# Nanobody changes against a bacterial DUF433 protein

A methionine sat on a helix of the target, a bacterial DUF433 domain-containing protein, offering a flexible, nonpolar side chain in a site that also held acidic residues. The starting nanobody (VHH) was modelled against it. All structures and effects here were computed, and none was measured.

Target sequence: MHNNKILYNGLKIERTDHPHIVRVSGVGGGEPIIMGTRIMVRTIIEQYQMGSSVEEILWDYPNLTSAQVHDALSYYHDHKAEMDAILAQATYEYWQPVILQLGTHHAKTVSQ

Starting nanobody: EVQLVESGGGLVQAGGSLRLSCVASGISSSMPMTAWYRQPPGNERDWVATISRKKILYADSVKGRFTVSRDNAKNTLYLQMNSLEPEDTATYYCWDKIREIWGQGTLVTVSS

Numbering runs sequentially along each chain, not by an antibody scheme. Each mutant was built on the working design, the best one up to that point, and compared with it.

## Mutant 1: S29D, R99K, E100I

Binder S29 in CDR1 grazed target W59 and D60, while R99 and E100 in CDR3 had no lasting contact. Together, the changes were predicted to be affinity-neutral and were not kept. D29 still grazed target W59, and a shift in pose took binder T50 off target W95. These positions probably contributed little directly.

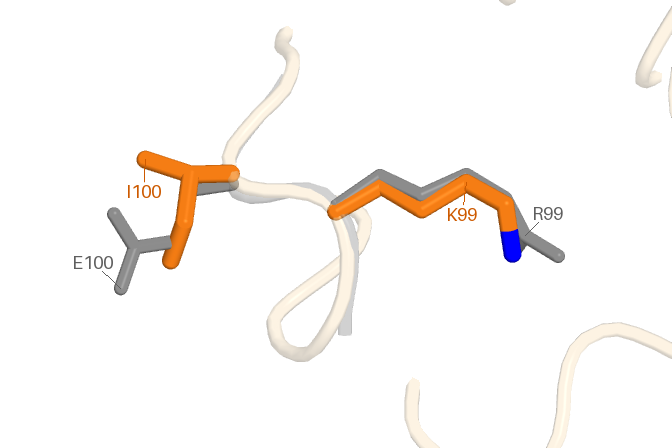
E100I and R99K, with old side chains gray and new ones orange; target residues, blue in other close-ups, were too distant to draw. In every panel, a dashed line is a polar contact in that particular model; the text goes by what most predictions agree on, which may be fewer bonds.

## Mutant 2: R99D

Binder R99, which had no steady partner, became aspartate. Introducing R99D was predicted to lower binding, and it was dropped. No reliable pose emerged. The charge reversal may have suited the acidic site poorly, even without direct contact.

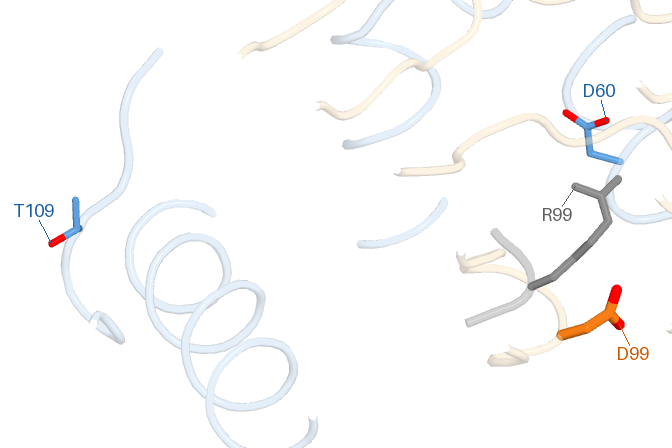
R99D with target D60 and T109.

## Mutant 3: S52V

Binder S52 in CDR2 lay against target M50 and hydrogen-bonded to its backbone. Applied to the working design, S52V disfavored predicted binding and was discarded. The mutant could not be placed with confidence. A branched side chain may have crowded the loop's approach to the target.

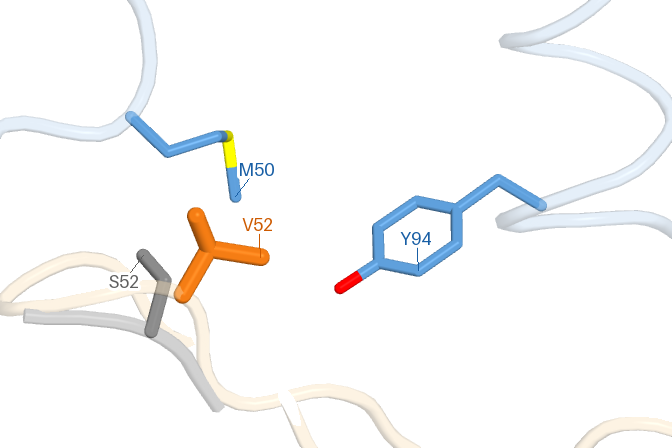
Binder S52V with target M50 and Y94, laid onto the earlier pose.

## Mutant 4: R53K

Binder R53 in CDR2 formed salt bridges with target E56 and D60 and a hydrogen bond with target S52. Introduced into the working design, R53K produced a computed loss in binding and was not kept. Its pose was uncertain. Since lysine retains the charge, arginine's reach and broad hydrogen-bonding group probably mattered.

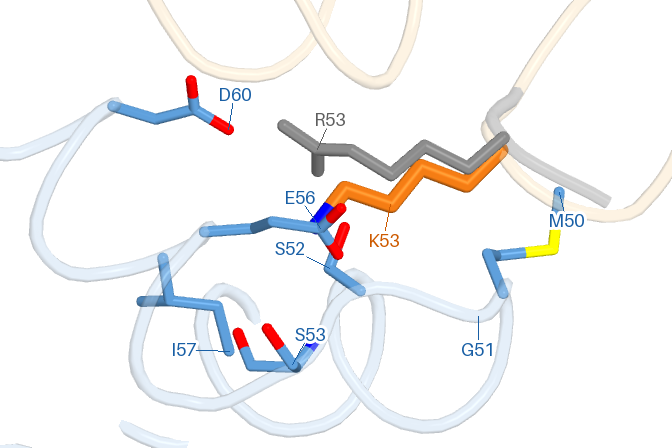
R53K on the earlier pose, with target residues including S52, E56 and D60.

## Mutant 5: S28T

Binder S28 in CDR1 had no persistent target contact. The predicted annotation for S28T was affinity-neutral, so the working design stood. The pose shifted and T28 brushed target W59, apparently too lightly to matter.

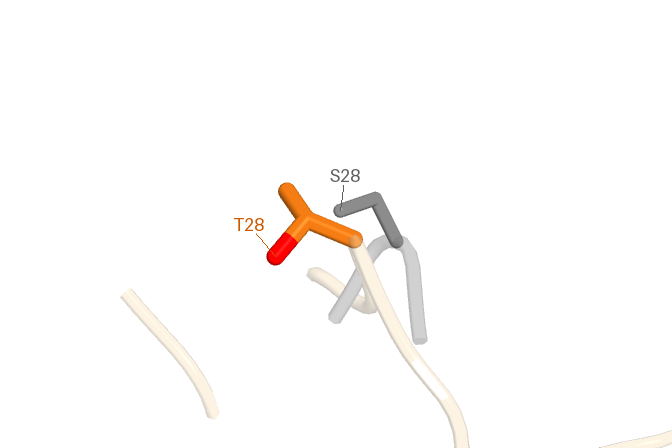
S28T, with no target residue near enough to draw.

## Mutant 6: W95Y

Binder W95 in CDR3 rested against target Y94. Introducing W95Y was predicted to raise binding greatly, and it entered the working design. Y95 itself made no steady contact, but the pose shifted: binder K54 gained a salt bridge with target E56, and binder T50 left target W95. The smaller ring may have let the nanobody settle differently, though the contacts did not explain so large a gain.

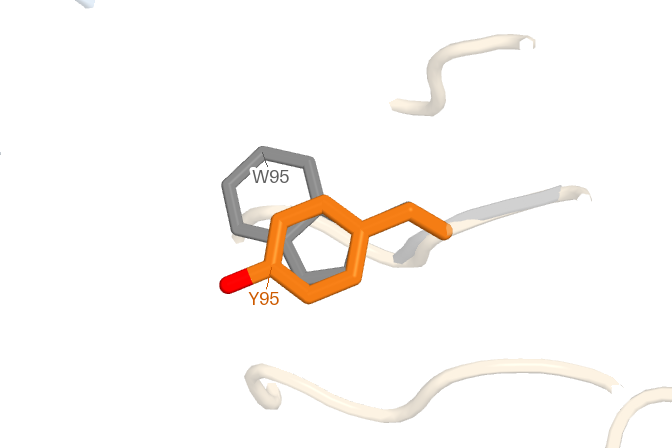
Binder W95Y, with no target residue within drawing distance.

## Mutant 7: S52G

Binder S52, still touching target M50 and bonded to its backbone, lost its side chain. Applied to the working design, S52G favored predicted binding and was kept. G52 only grazed the methionine, but in the shifted pose binder R53 gained a backbone-to-backbone hydrogen bond with it, plus packing and a hydrogen bond with target S52. Binder K54 lost its bonds to target G51 and E56. Given the valine result, the loop seemed to benefit from room or flexibility here.

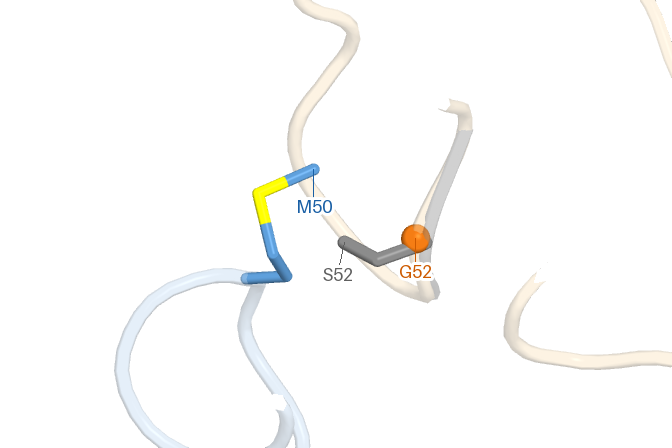
Binder S52G with target M50.

## Mutant 8: P32A, M33L, L57A

In CDR1, P32 brushed target D60 and M33 lay against target Q47 and M50; L57 in CDR2 also leaned on M50. These changes produced a modelled gain in binding, and all were carried forward. L33 added target E46 to the old contacts, while A32 and A57 touched their partners only lightly. As the pose shifted, binder K55 gained a backbone-to-backbone hydrogen bond with target M50, and binder I98 met target Q47. Leucine may have fitted the helix better, but no change was isolated.

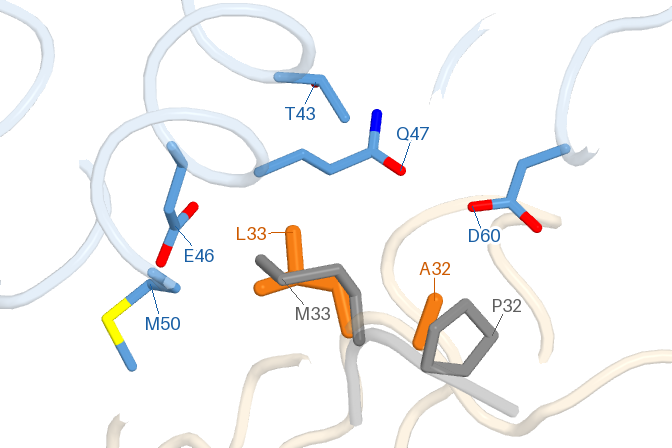
M33L and P32A with target T43, E46, Q47, M50 and D60.

## Mutant 9: A32Y, T50Q, R53W

Binder A32 grazed target D60, binder T50 rested on target M50, and binder R53 held target M50, S52, E56 and D60. The predicted annotation was strongly affinity-reducing, and the set was dropped. In a different pose, Y32 hydrogen-bonded to target E55 and Q50 to the backbone of target W59, while W53 had no steady partner. The new bonds probably could not replace arginine's network.

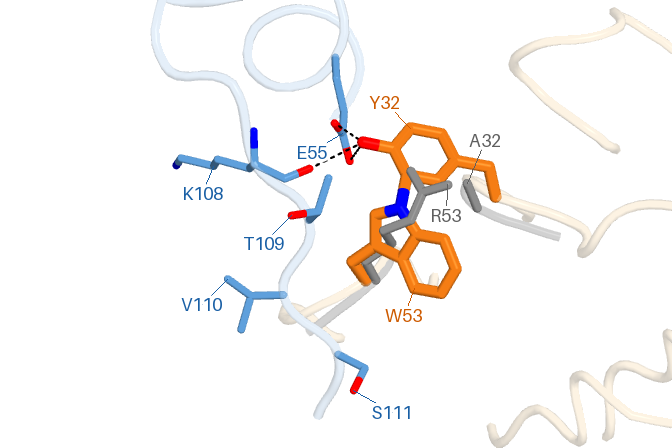
R53W and A32Y with target E55, K108, T109, V110 and S111.

## Mutant 10: A32T, L33I, I56G

Binder L33 lay across target E46, Q47 and M50, while binder A32 and I56 skimmed target D60 and M50, respectively. Introducing these changes was predicted to lower binding sharply, and none was kept. The nanobody adopted another pose, with T32 hydrogen-bonded to target D60, I33 retaining only target Q47, and G56 lacking steady contact. Isoleucine's branching near the backbone or glycine's flexibility could have contributed.

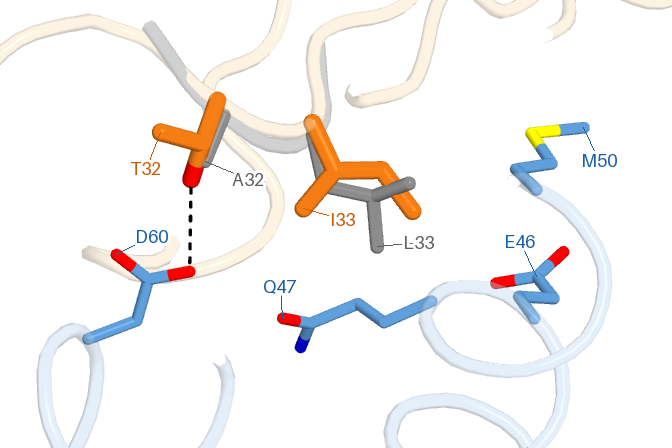
L33I and A32T with target E46, Q47, M50 and D60.

## Mutant 11: L33G

This change removed the binder side chain spanning target E46, Q47 and M50. Applied to the working design, L33G strongly disfavored predicted binding and was rejected. G33 merely brushed target Q47, and binder I98 lost that residue as the pose shifted. Leucine therefore seemed to supply important packing and to help seat CDR3.

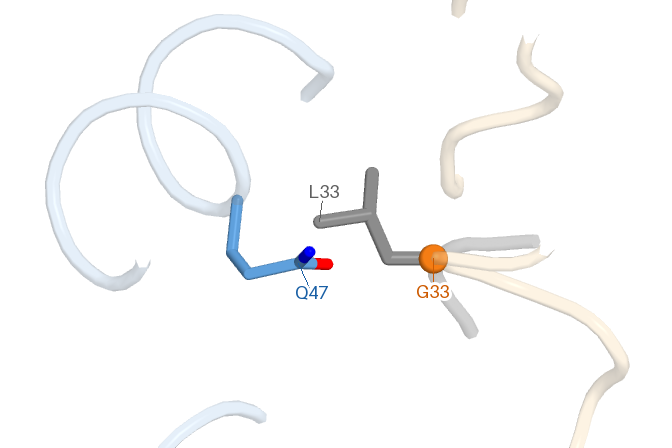
L33G with target Q47.

## Mutant 12: L33F, G52A, I56P, E100K

Binder L33 covered target E46, Q47 and M50; binder G52 and I56 grazed target M50, and binder E100 grazed target M40. Introduced together, the changes produced a large computed loss in binding and were discarded. No dependable pose was found. Added bulk or a proline-constrained CDR2 might have been responsible, but the effects could not be separated.

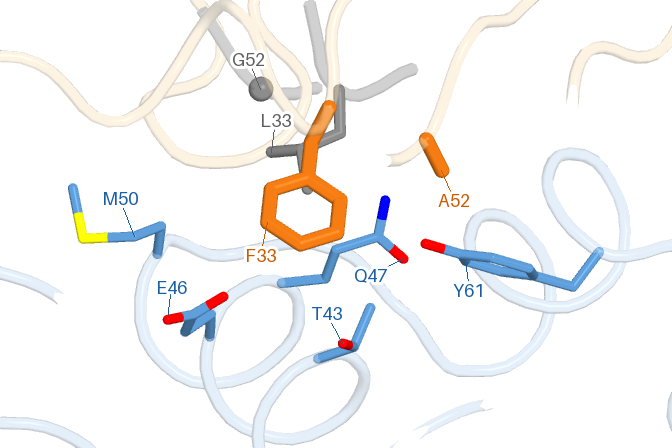
L33F and G52A with target T43, E46, Q47, M50 and Y61.

## Mutant 13: S28T, T34M, A57K, R99L

Binder A57 lightly touched target M50, whereas binder S28, T34 and R99 had no lasting contacts. The set was predicted to be affinity-enhancing and joined the working design. The pose shifted, and of the new residues only K57 held a contact, lying against target M50. Lysine's long hydrocarbon stem may have restored packing that alanine lacked, although the other changes could have helped indirectly.

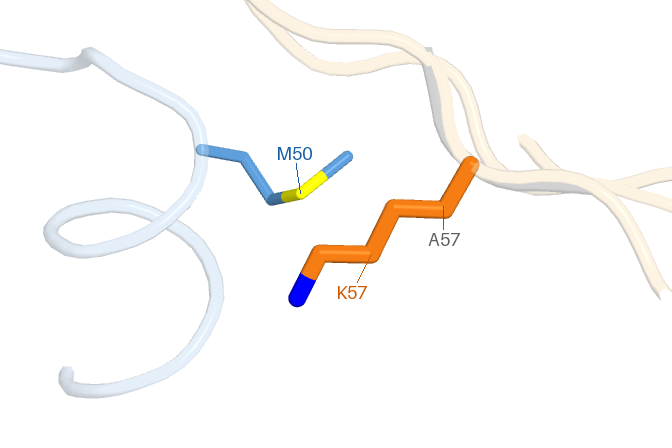
A57K with target M50.

## Mutant 14: S30I, L33G, G52I, R53Q

Binder S30 in CDR1 hydrogen-bonded to target D60. Binder L33 lay on the target helix, G52 skimmed its methionine, and R53 bridged target E56 and D60. Introducing the changes was predicted to lower binding greatly, and they were dropped. The complex could not be modelled confidently. L33G had already been unfavorable alone, and crowding at binder position 52 and lost charge at 53 plausibly added to it.

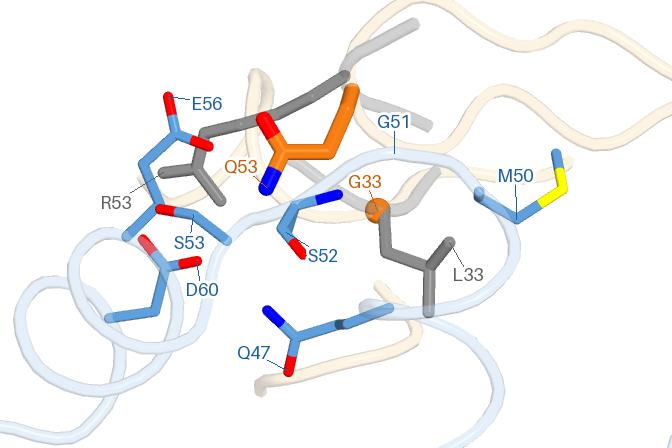
R53Q and L33G on the earlier pose, with target residues including Q47, M50, E56 and D60.

## Mutant 15: T50F, Y95D, I98K, L99Q

Binder T50 touched target M50, and binder I98 nestled against target Q47, D60 and Y61; binder Y95 and L99 had no steady partners. Applied to the working design, the set strongly disfavored predicted binding and was not kept. In a shifted pose, F50 reached target Q47 and M50, but K98 held no contact and binder L33 lost target M50. Losing isoleucine's packing probably hurt, and phenylalanine may have displaced the leucine.

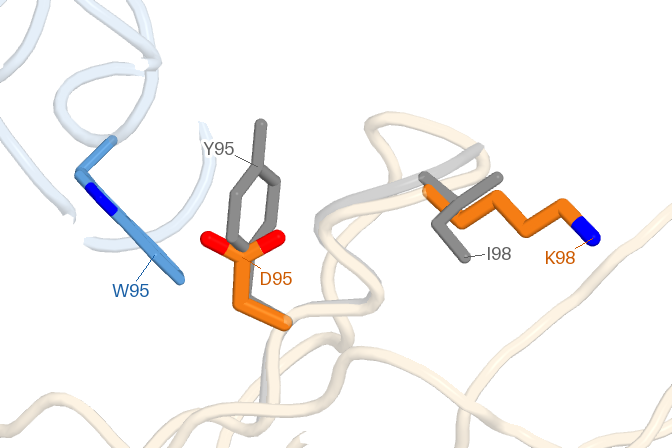
I98K and Y95D with target W95.

## Mutant 16: L33S, T50V, Y95F

Binder L33 spanned target E46, Q47 and M50, binder T50 shared that methionine, and binder Y95 had no lasting contact. The changes produced a modelled loss in binding and were set aside. S33 hydrogen-bonded to target Q47, and V50 only grazed target M50. The pose shifted, bringing binder Y37 onto target W95 and taking binder I98 off target Q47. A small polar residue seemed a poor substitute for leucine, though its effect was not isolated.

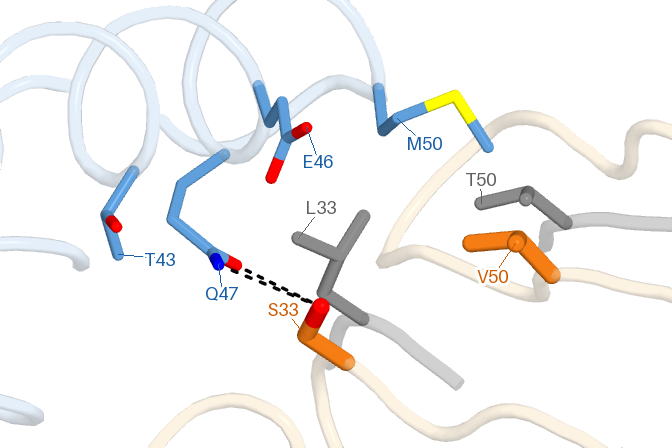
L33S and T50V with target T43, E46, Q47 and M50.

## Mutant 17: R53H

Binder R53 hydrogen-bonded to target S52 and the M50 backbone, and formed salt bridges with target E56 and D60. The predicted annotation for R53H was affinity-reducing, so arginine stayed. H53 kept the backbone bond, touched target G51, S52 and E56, and hydrogen-bonded to E56, while a shift brought binder W47 onto target Y92. The salt bridges were gone, probably because histidine is shorter and mostly uncharged.

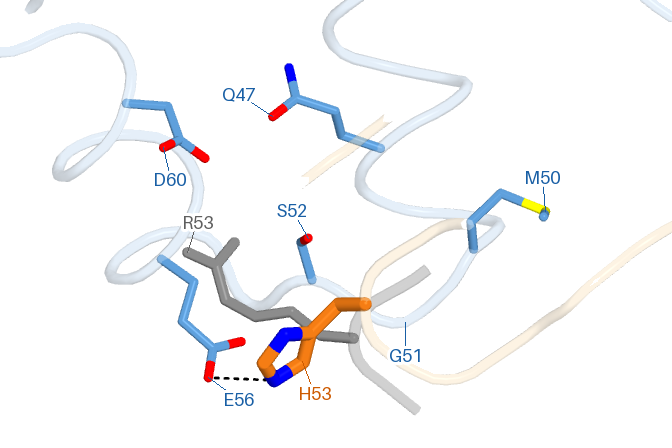
R53H with target Q47, M50, G51, S52, E56 and D60.

## The resulting design

Mutant 13 was the best overall, carrying S28T, P32A, M33L, T34M, S52G, L57K, W95Y and R99L relative to the start. Its predicted binding was far better than the starting nanobody's, and its interface was modelled with confidence.

Final sequence: EVQLVESGGGLVQAGGSLRLSCVASGITSSMALMAWYRQPPGNERDWVATIGRKKIKYADSVKGRFTVSRDNAKNTLYLQMNSLEPEDTATYYCYDKILEIWGQGTLVTVSS

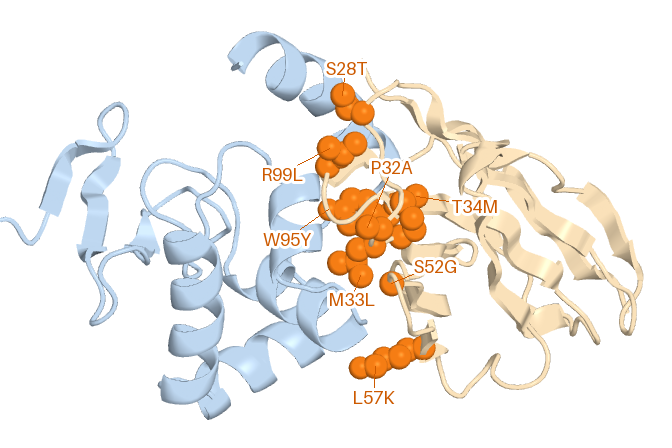
The whole final complex, with the target pale blue, the binder pale orange and side chains that differ from the start as orange spheres.

## What this target wants from a binder

The predictions favored enclosing target M50. Binder L33, T50, K55 and K57 surrounded it, while the backbone of binder residues 53 to 55 hydrogen-bonded to its backbone. Glycine was preferred at binder position 52, probably because it allowed this close approach. Medium-sized nonpolar side chains suited the adjoining surface: binder L33 over target E46 and Q47 and, on less direct evidence, binder I98 against target Q47, D60 and Y61.

At target E56 and D60, the predictions favored arginine at binder position 53 over lysine or histidine. Tyrosine outperformed tryptophan at binder position 95 despite lacking a steady contact. Binder S30, K97 and E100 paired with target D60, E46 and R38, respectively, though none was tested alone.

The predictions argued against stripping the side chain from binder position 33, adding bulk at 52, replacing the arginine at 53, or putting aspartate at 99.